The target is a phage tail assembly protein from Acetobacteraceae, or possibly one domain of it. The site is a largely hydrophobic surface formed by helices and a proline-rich loop that follows them. The binder is a 117-residue nanobody.

Target sequence: MSNVNDDPGIPEEVIEAMRPLRLRFQPIPYNGQSYDSMVLREPTGDELLKAGELKNPFEQTFALIAAVTGLPAIVVRKLPQRVIERVGEYFAPFTPPSPENAGAA

Starting nanobody: EVQLVESGGGLVQPGGSLRLSCAASGGTFSSKYIGWFRQAPGKEREFVAAINRDTGSTAYADSVKGRFTISADNSKNTAYLQMNSLKPEDTAVYYCAKPILVWDWDWGQGTLVTVSS

Predicted starting complex, target first:
């Protein structure tokens, strides 16, 4: 029973990552609607766990986007590369490379 | 094509210090995050430290906190890892890396650090 908070510090990088980030992009039509922005937030542990079960870094990235934004999966898969890069930067504090994803570069 | 190039590794006695460098070759760093990882013989590659080059925010593995310091000089397109109070357990090939996708980073070729008494 040692979950008493004797260390009040939340790491500064975690505090910054808790801020929502709005990203805008050229409209993506889907199912009668048009999507032109999304808001990223810090993912939950469950969201990280579920996305991390996927074997492909693109699939992992798409899953985290869908989980935190609520966007349809088809829309997420059509996001521009520059937006995907911004997503990778935003989540980087919570998604350090795993040994399995480090691969032979 | 930008490549990450590590340097500064070598042989050092326990308690000693080394400073590793990571430079972009053929261009500039494109990512605001740069990190250091290491792989000891027979072990999986592990996270050591990361820095946000825009804010200066840092993160460290528990095993190196208080001993290692990551920094960056954006005018030189270079990131550094200052390693103090080195232990034999720190012996590894050290890689610098930048994120591409979640859980996926691009890597340099590595620089060997050997800590031996």
């Amino acid at each position: 029973m040692s979950n008493v908070n004797d260390d009040p510090g939340i790491p500064e990088e975690v505090i910054e990552a808790m801020r929502p980030l709005r990203l805008r992009f050229q409209p993506i039509p889907y199912n009668g609607q048009s999507y032109d922005s999304m808001v990223l937030r810090e993912p939950t542990g469950d969201e990280l766990l579920k996305a991390g079960e996927l074997k492909n870094p693109f699939e992992q990235t798409f899953a985290l986007i869908a989980a935190v934004t609520g966007l349809p999966a088809i829309v997420v898969r059509k996001l521009p590369q520059r937006v995907i890069e911004r997503v990778g930067e935003y989540f980087a504090p919570f998604t350090p490379p795993s040994p399995e994803n480090a691969g032979a570069a | 094509e930008v490549q990450l190039v590590e340097s500064g590794g070598g042989l050092v006695q326990p308690g000693g210090s080394l400073r590793l460098s990571c430079a972009a070759s053929g261009g500039t760093f494109s990512s605001k995050y740069i990190g250091w990882f290491r792989q000891a013989p027979g072990k999986e590659r592990e996270f050591v430290a990361a820095i946000n080059r825009d804010t200066g925010s840092t993160a460290y593995a528990d095993s190196v906190k208080g001993r290692f310091t990551i920094s960056a000089d954006n005018s030189k397109n270079t990131a550094y890892l200052q390693m103090n109070s080195l232990k034999p357990e720190d012996t590894a090939v050290y890689y610098c890396a930048k994120p591409i996708l979640v859980w996926d980073w691009d890597w340099g070729q590595g620089t060997l650090v050997t800590v031996s008494s």

Residues are numbered sequentially along each chain, with no antibody numbering scheme, and every substitution is in the binder. All structures and binding outcomes here are computed predictions, not laboratory measurements.

At the start, the binder's CDR3 loop sits against the target's helices and reaches target T95 and P97 in the loop. CDR1 lies beside target E89. Each trial modifies the best design so far and is compared with it.

## Trial 1: A59P/L101V

How does A59P/L101V rate as a modification?

Prediction: Very harmful, most likely.

Binder L101 rests against target P57 and F58, while A59 in CDR2 has no lasting contact. The variant has no reliable modelled pose. Valine may be too short, or proline may distort the backbone, but the pair cannot be separated.

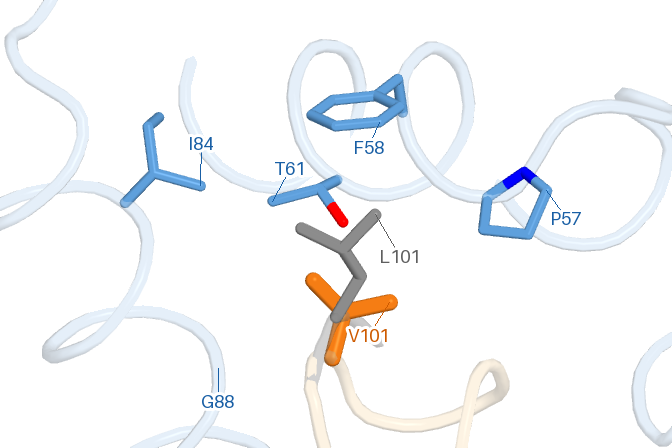
L101V near target P57 and F58, overlaid on the earlier pose, with the old side chain gray, the new one orange and target residues blue. Only one of the repeated predictions is pictured each time, with dashes for its possible hydrogen bonds; the text follows the consensus of the predictions, so the two can differ.

## Trial 2: S57A

Does S57A reduce binding?

Prediction: No, binding holds.

Binder S57 in CDR2 has no consistent partner. Alanine touches target V14, and binder A59 now meets target E13, but these contacts apparently add little. The starting design stays.

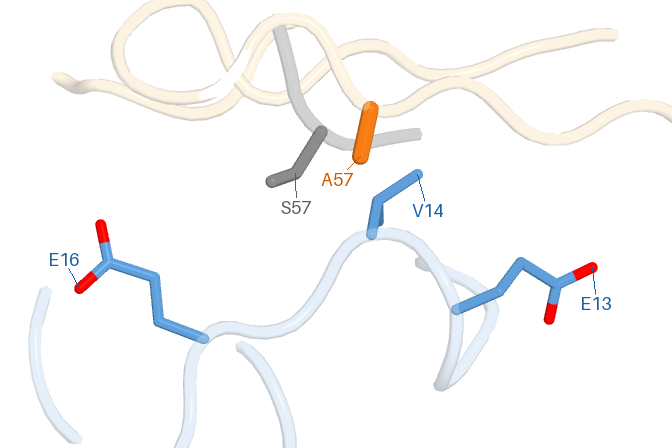
S57A with target E13, V14 and E16.

## Trial 3: D104E

How does D104E alter the interaction?

Prediction: It leaves it essentially unaltered.

Either acid at this CDR3 position lies against target P57, whose ring offers no charge to pair with. Binder S57 also picks up target V14, without apparent benefit. The substitution is not kept.

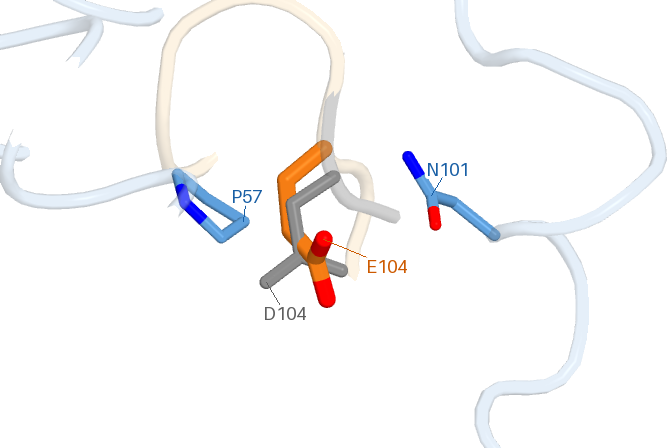
D104E with target P57 and N101.

## Trial 4: V102H

Up, down or flat: how does V102H affect binding?

Prediction: Sharply down.

Binder V102 in CDR3 nestles among target Q60, T61, L64, F91 and T95, and its backbone hydrogen-bonds to T61. With histidine, the complex has no dependable pose. The larger, more polar ring probably fits this pocket poorly.

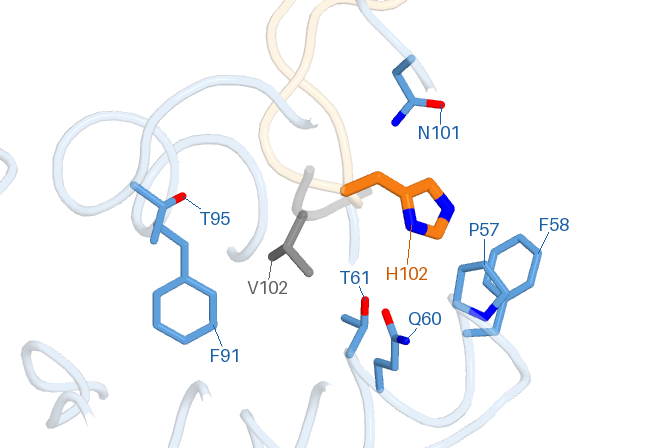
V102H with target Q60, T61, F91 and T95.

## Trial 5: N52K/V102Q

What's the likely effect of N52K/V102Q?

Prediction: Likely a large loss in binding.

Binder N52 in CDR2 only grazes target E16, whereas V102 fills the pocket just described. No convincing pose emerges. A long, polar glutamine in that pocket is the natural suspect, though the lysine may contribute.

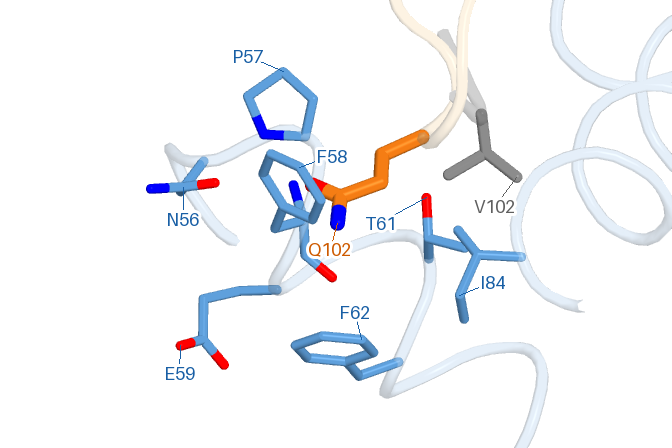
V102Q overlaid on the earlier pose, near target P57, F58 and T61.

## Trial 6: S57Y/P99L

Is S57Y/P99L likely to gain or lose affinity?

Prediction: Likely to lose a great deal.

Binder P99 in CDR3 touches target A92, and S57 has no regular contact. The variant's placement is uncertain. Losing proline could loosen CDR3, or tyrosine could be too bulky where alanine fits.

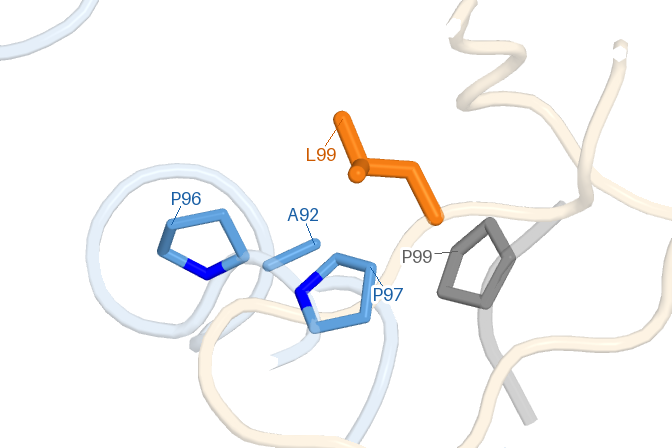
P99L overlaid on the earlier pose, near target A92, P96 and P97.

## Trial 7: T55K

How does T55K rate?

Prediction: Neutral, most likely.

Neither threonine nor lysine at this CDR2 position holds a contact with the target. Elsewhere, binder R45 hydrogen-bonds to the backbone of target A102, while binder K32 comes near the similarly charged target R86. These effects may offset each other. The starting design stays.

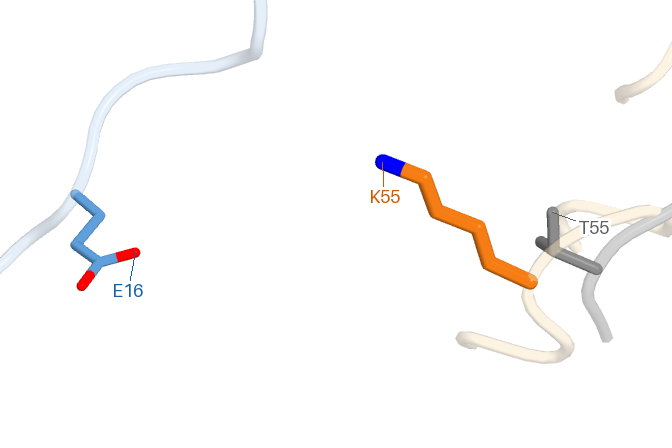
T55K with target E16.

## Trial 8: K32Y

Does K32Y reduce binding?

Prediction: No, it increases it greatly.

Binder K32 in CDR1 lies against target E89. Tyrosine instead leans on target R86 and makes a backbone hydrogen bond to E89. An aromatic ring plausibly suits an arginine neighbor better than another positive charge does.

CDR3 gains too: binder P99 adds target G88 and E89, and binder W103 adds target P96. K32Y is carried forward as the best design so far.

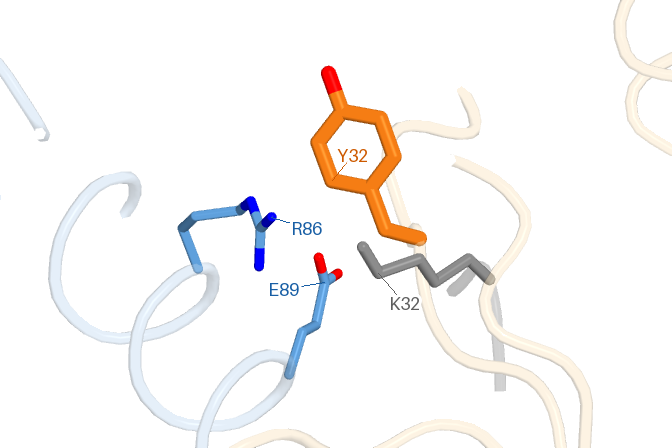
K32Y with target R86 and E89.

## Trial 9: Y32V/L101V

How does Y32V/L101V alter the interaction?

Prediction: The interaction is severely diminished.

Binder Y32 engages target R86 and E89, and binder L101 covers target P57, F58 and T61. With both shortened, no trustworthy pose remains. L101V appears in this loss and in trial 1, but always with a partner, so its share is unknown.

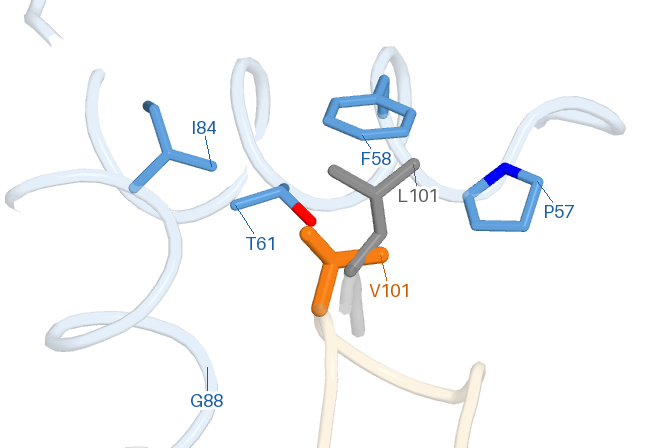
L101V with target P57, F58 and T61.

## Trial 10: W105Y

Does W105Y send binding up, down or leave it flat?

Prediction: Far down.

Binder W105 in CDR3 lies along target A92, P96 and P97 and hydrogen-bonds to the backbone of target T95. The tyrosine variant cannot be placed with confidence. Its smaller ring probably covers the prolines less well, and its hydroxyl sits differently from tryptophan's NH.

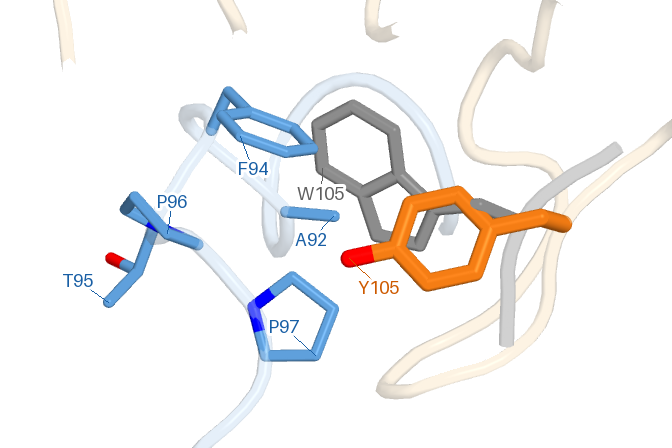
W105Y with target A92, T95, P96 and P97.

## Trial 11: I100D

What's the likely effect of I100D?

Prediction: Likely a major loss in binding.

Binder I100 in CDR3 only brushes target I84, E85 and G88, yet aspartate leaves no reliable pose. Such light contacts do not explain the loss. Isoleucine may support the loop's shape, or the new charge may be repelled by target E85.

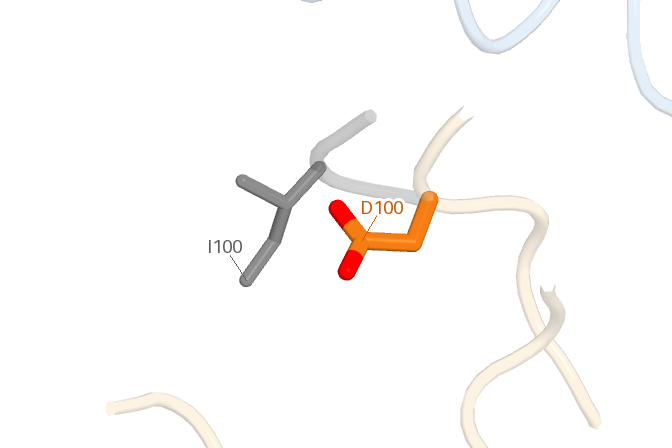
I100D, with no target residue close enough to be drawn.

## Trial 12: W103F

Is W103F likely to gain or lose affinity?

Prediction: Likely to lose it heavily.

Binder W103 in CDR3 spans target L48, A51, G52, Q60, L64, T95 and P96, and pairs backbone to backbone with T95. Phenylalanine gives no credible pose. The small target residues A51 and G52 leave room that a single ring probably cannot fill.

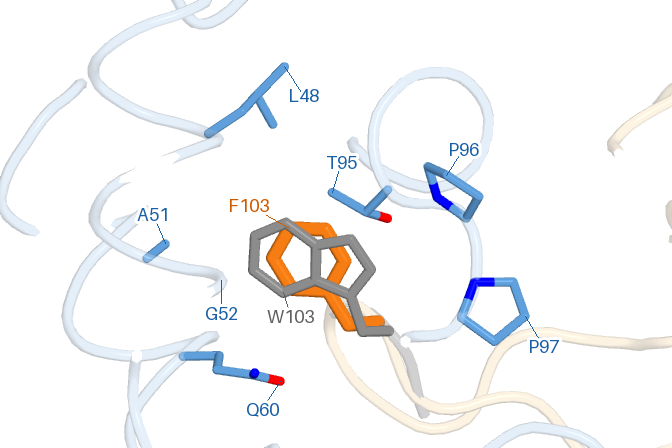
W103F with target L48, A51, G52, Q60 and T95.

## Trial 13: W105F

How does W105F rate?

Prediction: Strongly harmful, most likely.

Phenylalanine still touches target P96 and P97, but loses tryptophan's contact with target A92 and its hydrogen bond to target T95. Together with W105Y, this suggests that being aromatic is not enough. The position seems to need the indole's breadth and its well-placed NH.

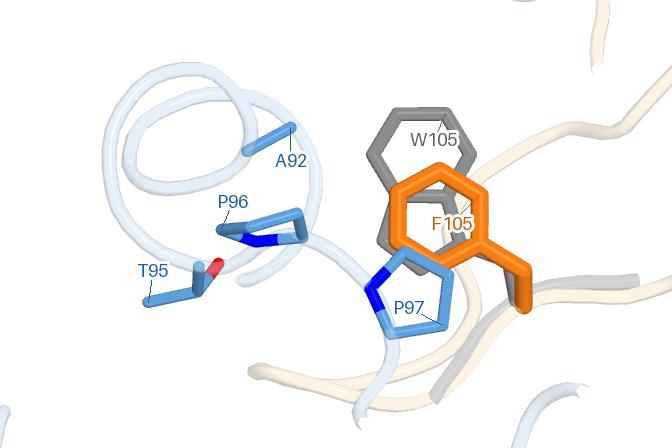
W105F with target A92, T95, P96 and P97.

## Trial 14: G56D/D104H

Does G56D/D104H reduce binding?

Prediction: No, it increases it.

Binder position 56 in CDR2 has no lasting contact before or after, and histidine 104 meets target P57 just as aspartate does. Nearby, binder T55 gains target M18. A ring may suit proline better than an acid, or CDR2 may settle differently, but neither substitution can be credited alone. Both join K32Y in the best design so far.

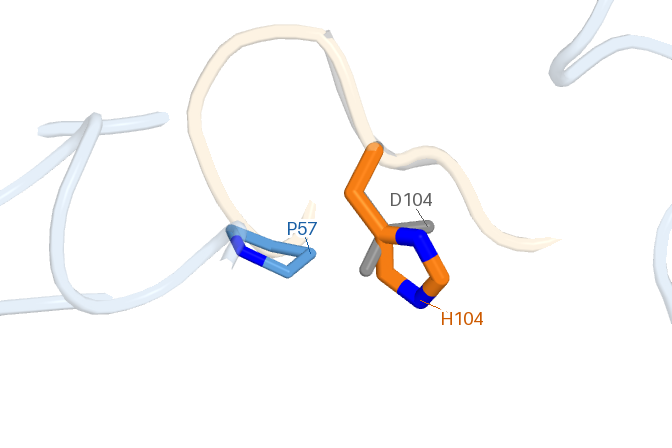
D104H with target P57.

## Trial 15: V102A

How does V102A alter the interaction?

Prediction: The interaction is greatly diminished.

Binder V102 sits among target Q60, T61, F91 and T95, and with alanine the pose becomes unreliable. Alanine could still offer the backbone hydrogen bond to T61, so lost side-chain packing is the likelier cause. Larger and smaller replacements both fare badly, suggesting a closely fitted pocket.

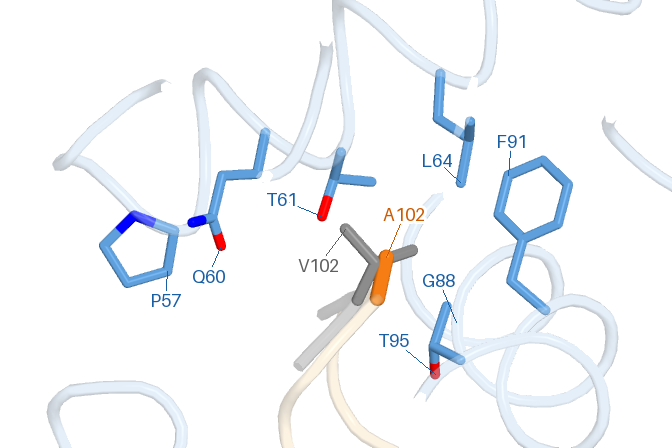
V102A with target Q60, T61, F91 and T95.

## Trial 16: T55E

Up, down or flat for T55E?

Prediction: Up.

Glutamate keeps threonine's contact with target M18 and adds a hydrogen bond to the backbone of target R19. Binder D56 now forms a salt bridge with R19, and binder H104 touches and hydrogen-bonds to target N101.

Glutamate can accept a bond from a backbone NH, which may explain why it helps where lysine, tried in the starting design, changes little. T55E is carried forward.

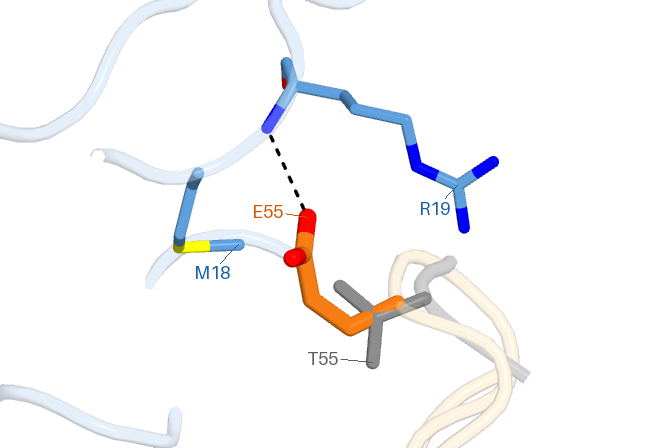
T55E with target M18 and R19.

## Trial 17: Y33S

What's the likely effect of Y33S?

Prediction: Likely a loss in binding.

Binder Y33 in CDR1 covers target E89, A92 and P93, while serine reaches only E89. Binder E55 also loses its hydrogen bond to target R19, although binder D54 gains target M18. The ring probably supplies coverage of the helix that serine cannot. Y33 stays.

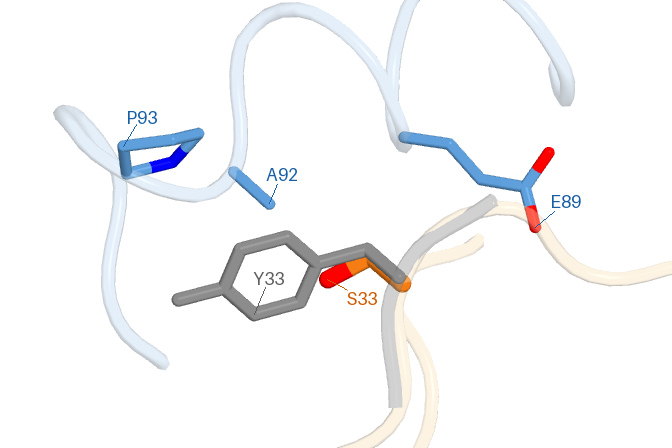
Y33S with target E89, A92 and P93.

## What this target wants

The best design overall is K32Y/T55E/G56D/D104H. It is predicted to bind far better than the start, with a confidently modelled interface.

Final sequence: EVQLVESGGGLVQPGGSLRLSCAASGGTFSSYYIGWFRQAPGKEREFVAAINRDEDSTAYADSVKGRFTISADNSKNTAYLQMNSLKPEDTAVYYCAKPILVWHWDWGQGTLVTVSS

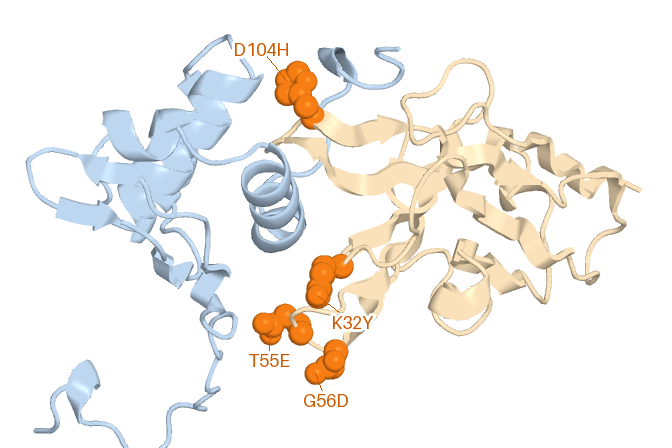
The final complex, with the target pale blue, the binder pale orange and side chains that differ from the start as orange spheres.

The predictions favor a closely fitted hydrophobic CDR3. Binder V102 suits the pocket by target T61 and F91, W103 fills the space by target A51 and G52, and W105 covers target P96 and P97. Both tryptophans hydrogen-bond to the backbone of target T95. Binder I100 is also worth keeping, as are P99 and L101, though those two are only tested in paired substitutions.

Around this core, the predictions favor tyrosines at binder positions 32 and 33, against the helix running from target R86 to P93. They also favor an acidic CDR2: in the final model, binder D54 pairs with target R86, while binder E55 and D56 engage target R19. Histidine fits at binder position 104, between target P57 and N101, although its benefit is never isolated.

The predictions argue against smaller rings in place of either CDR3 tryptophan, resizing V102, an acid at binder position 100, and trimming either CDR1 tyrosine.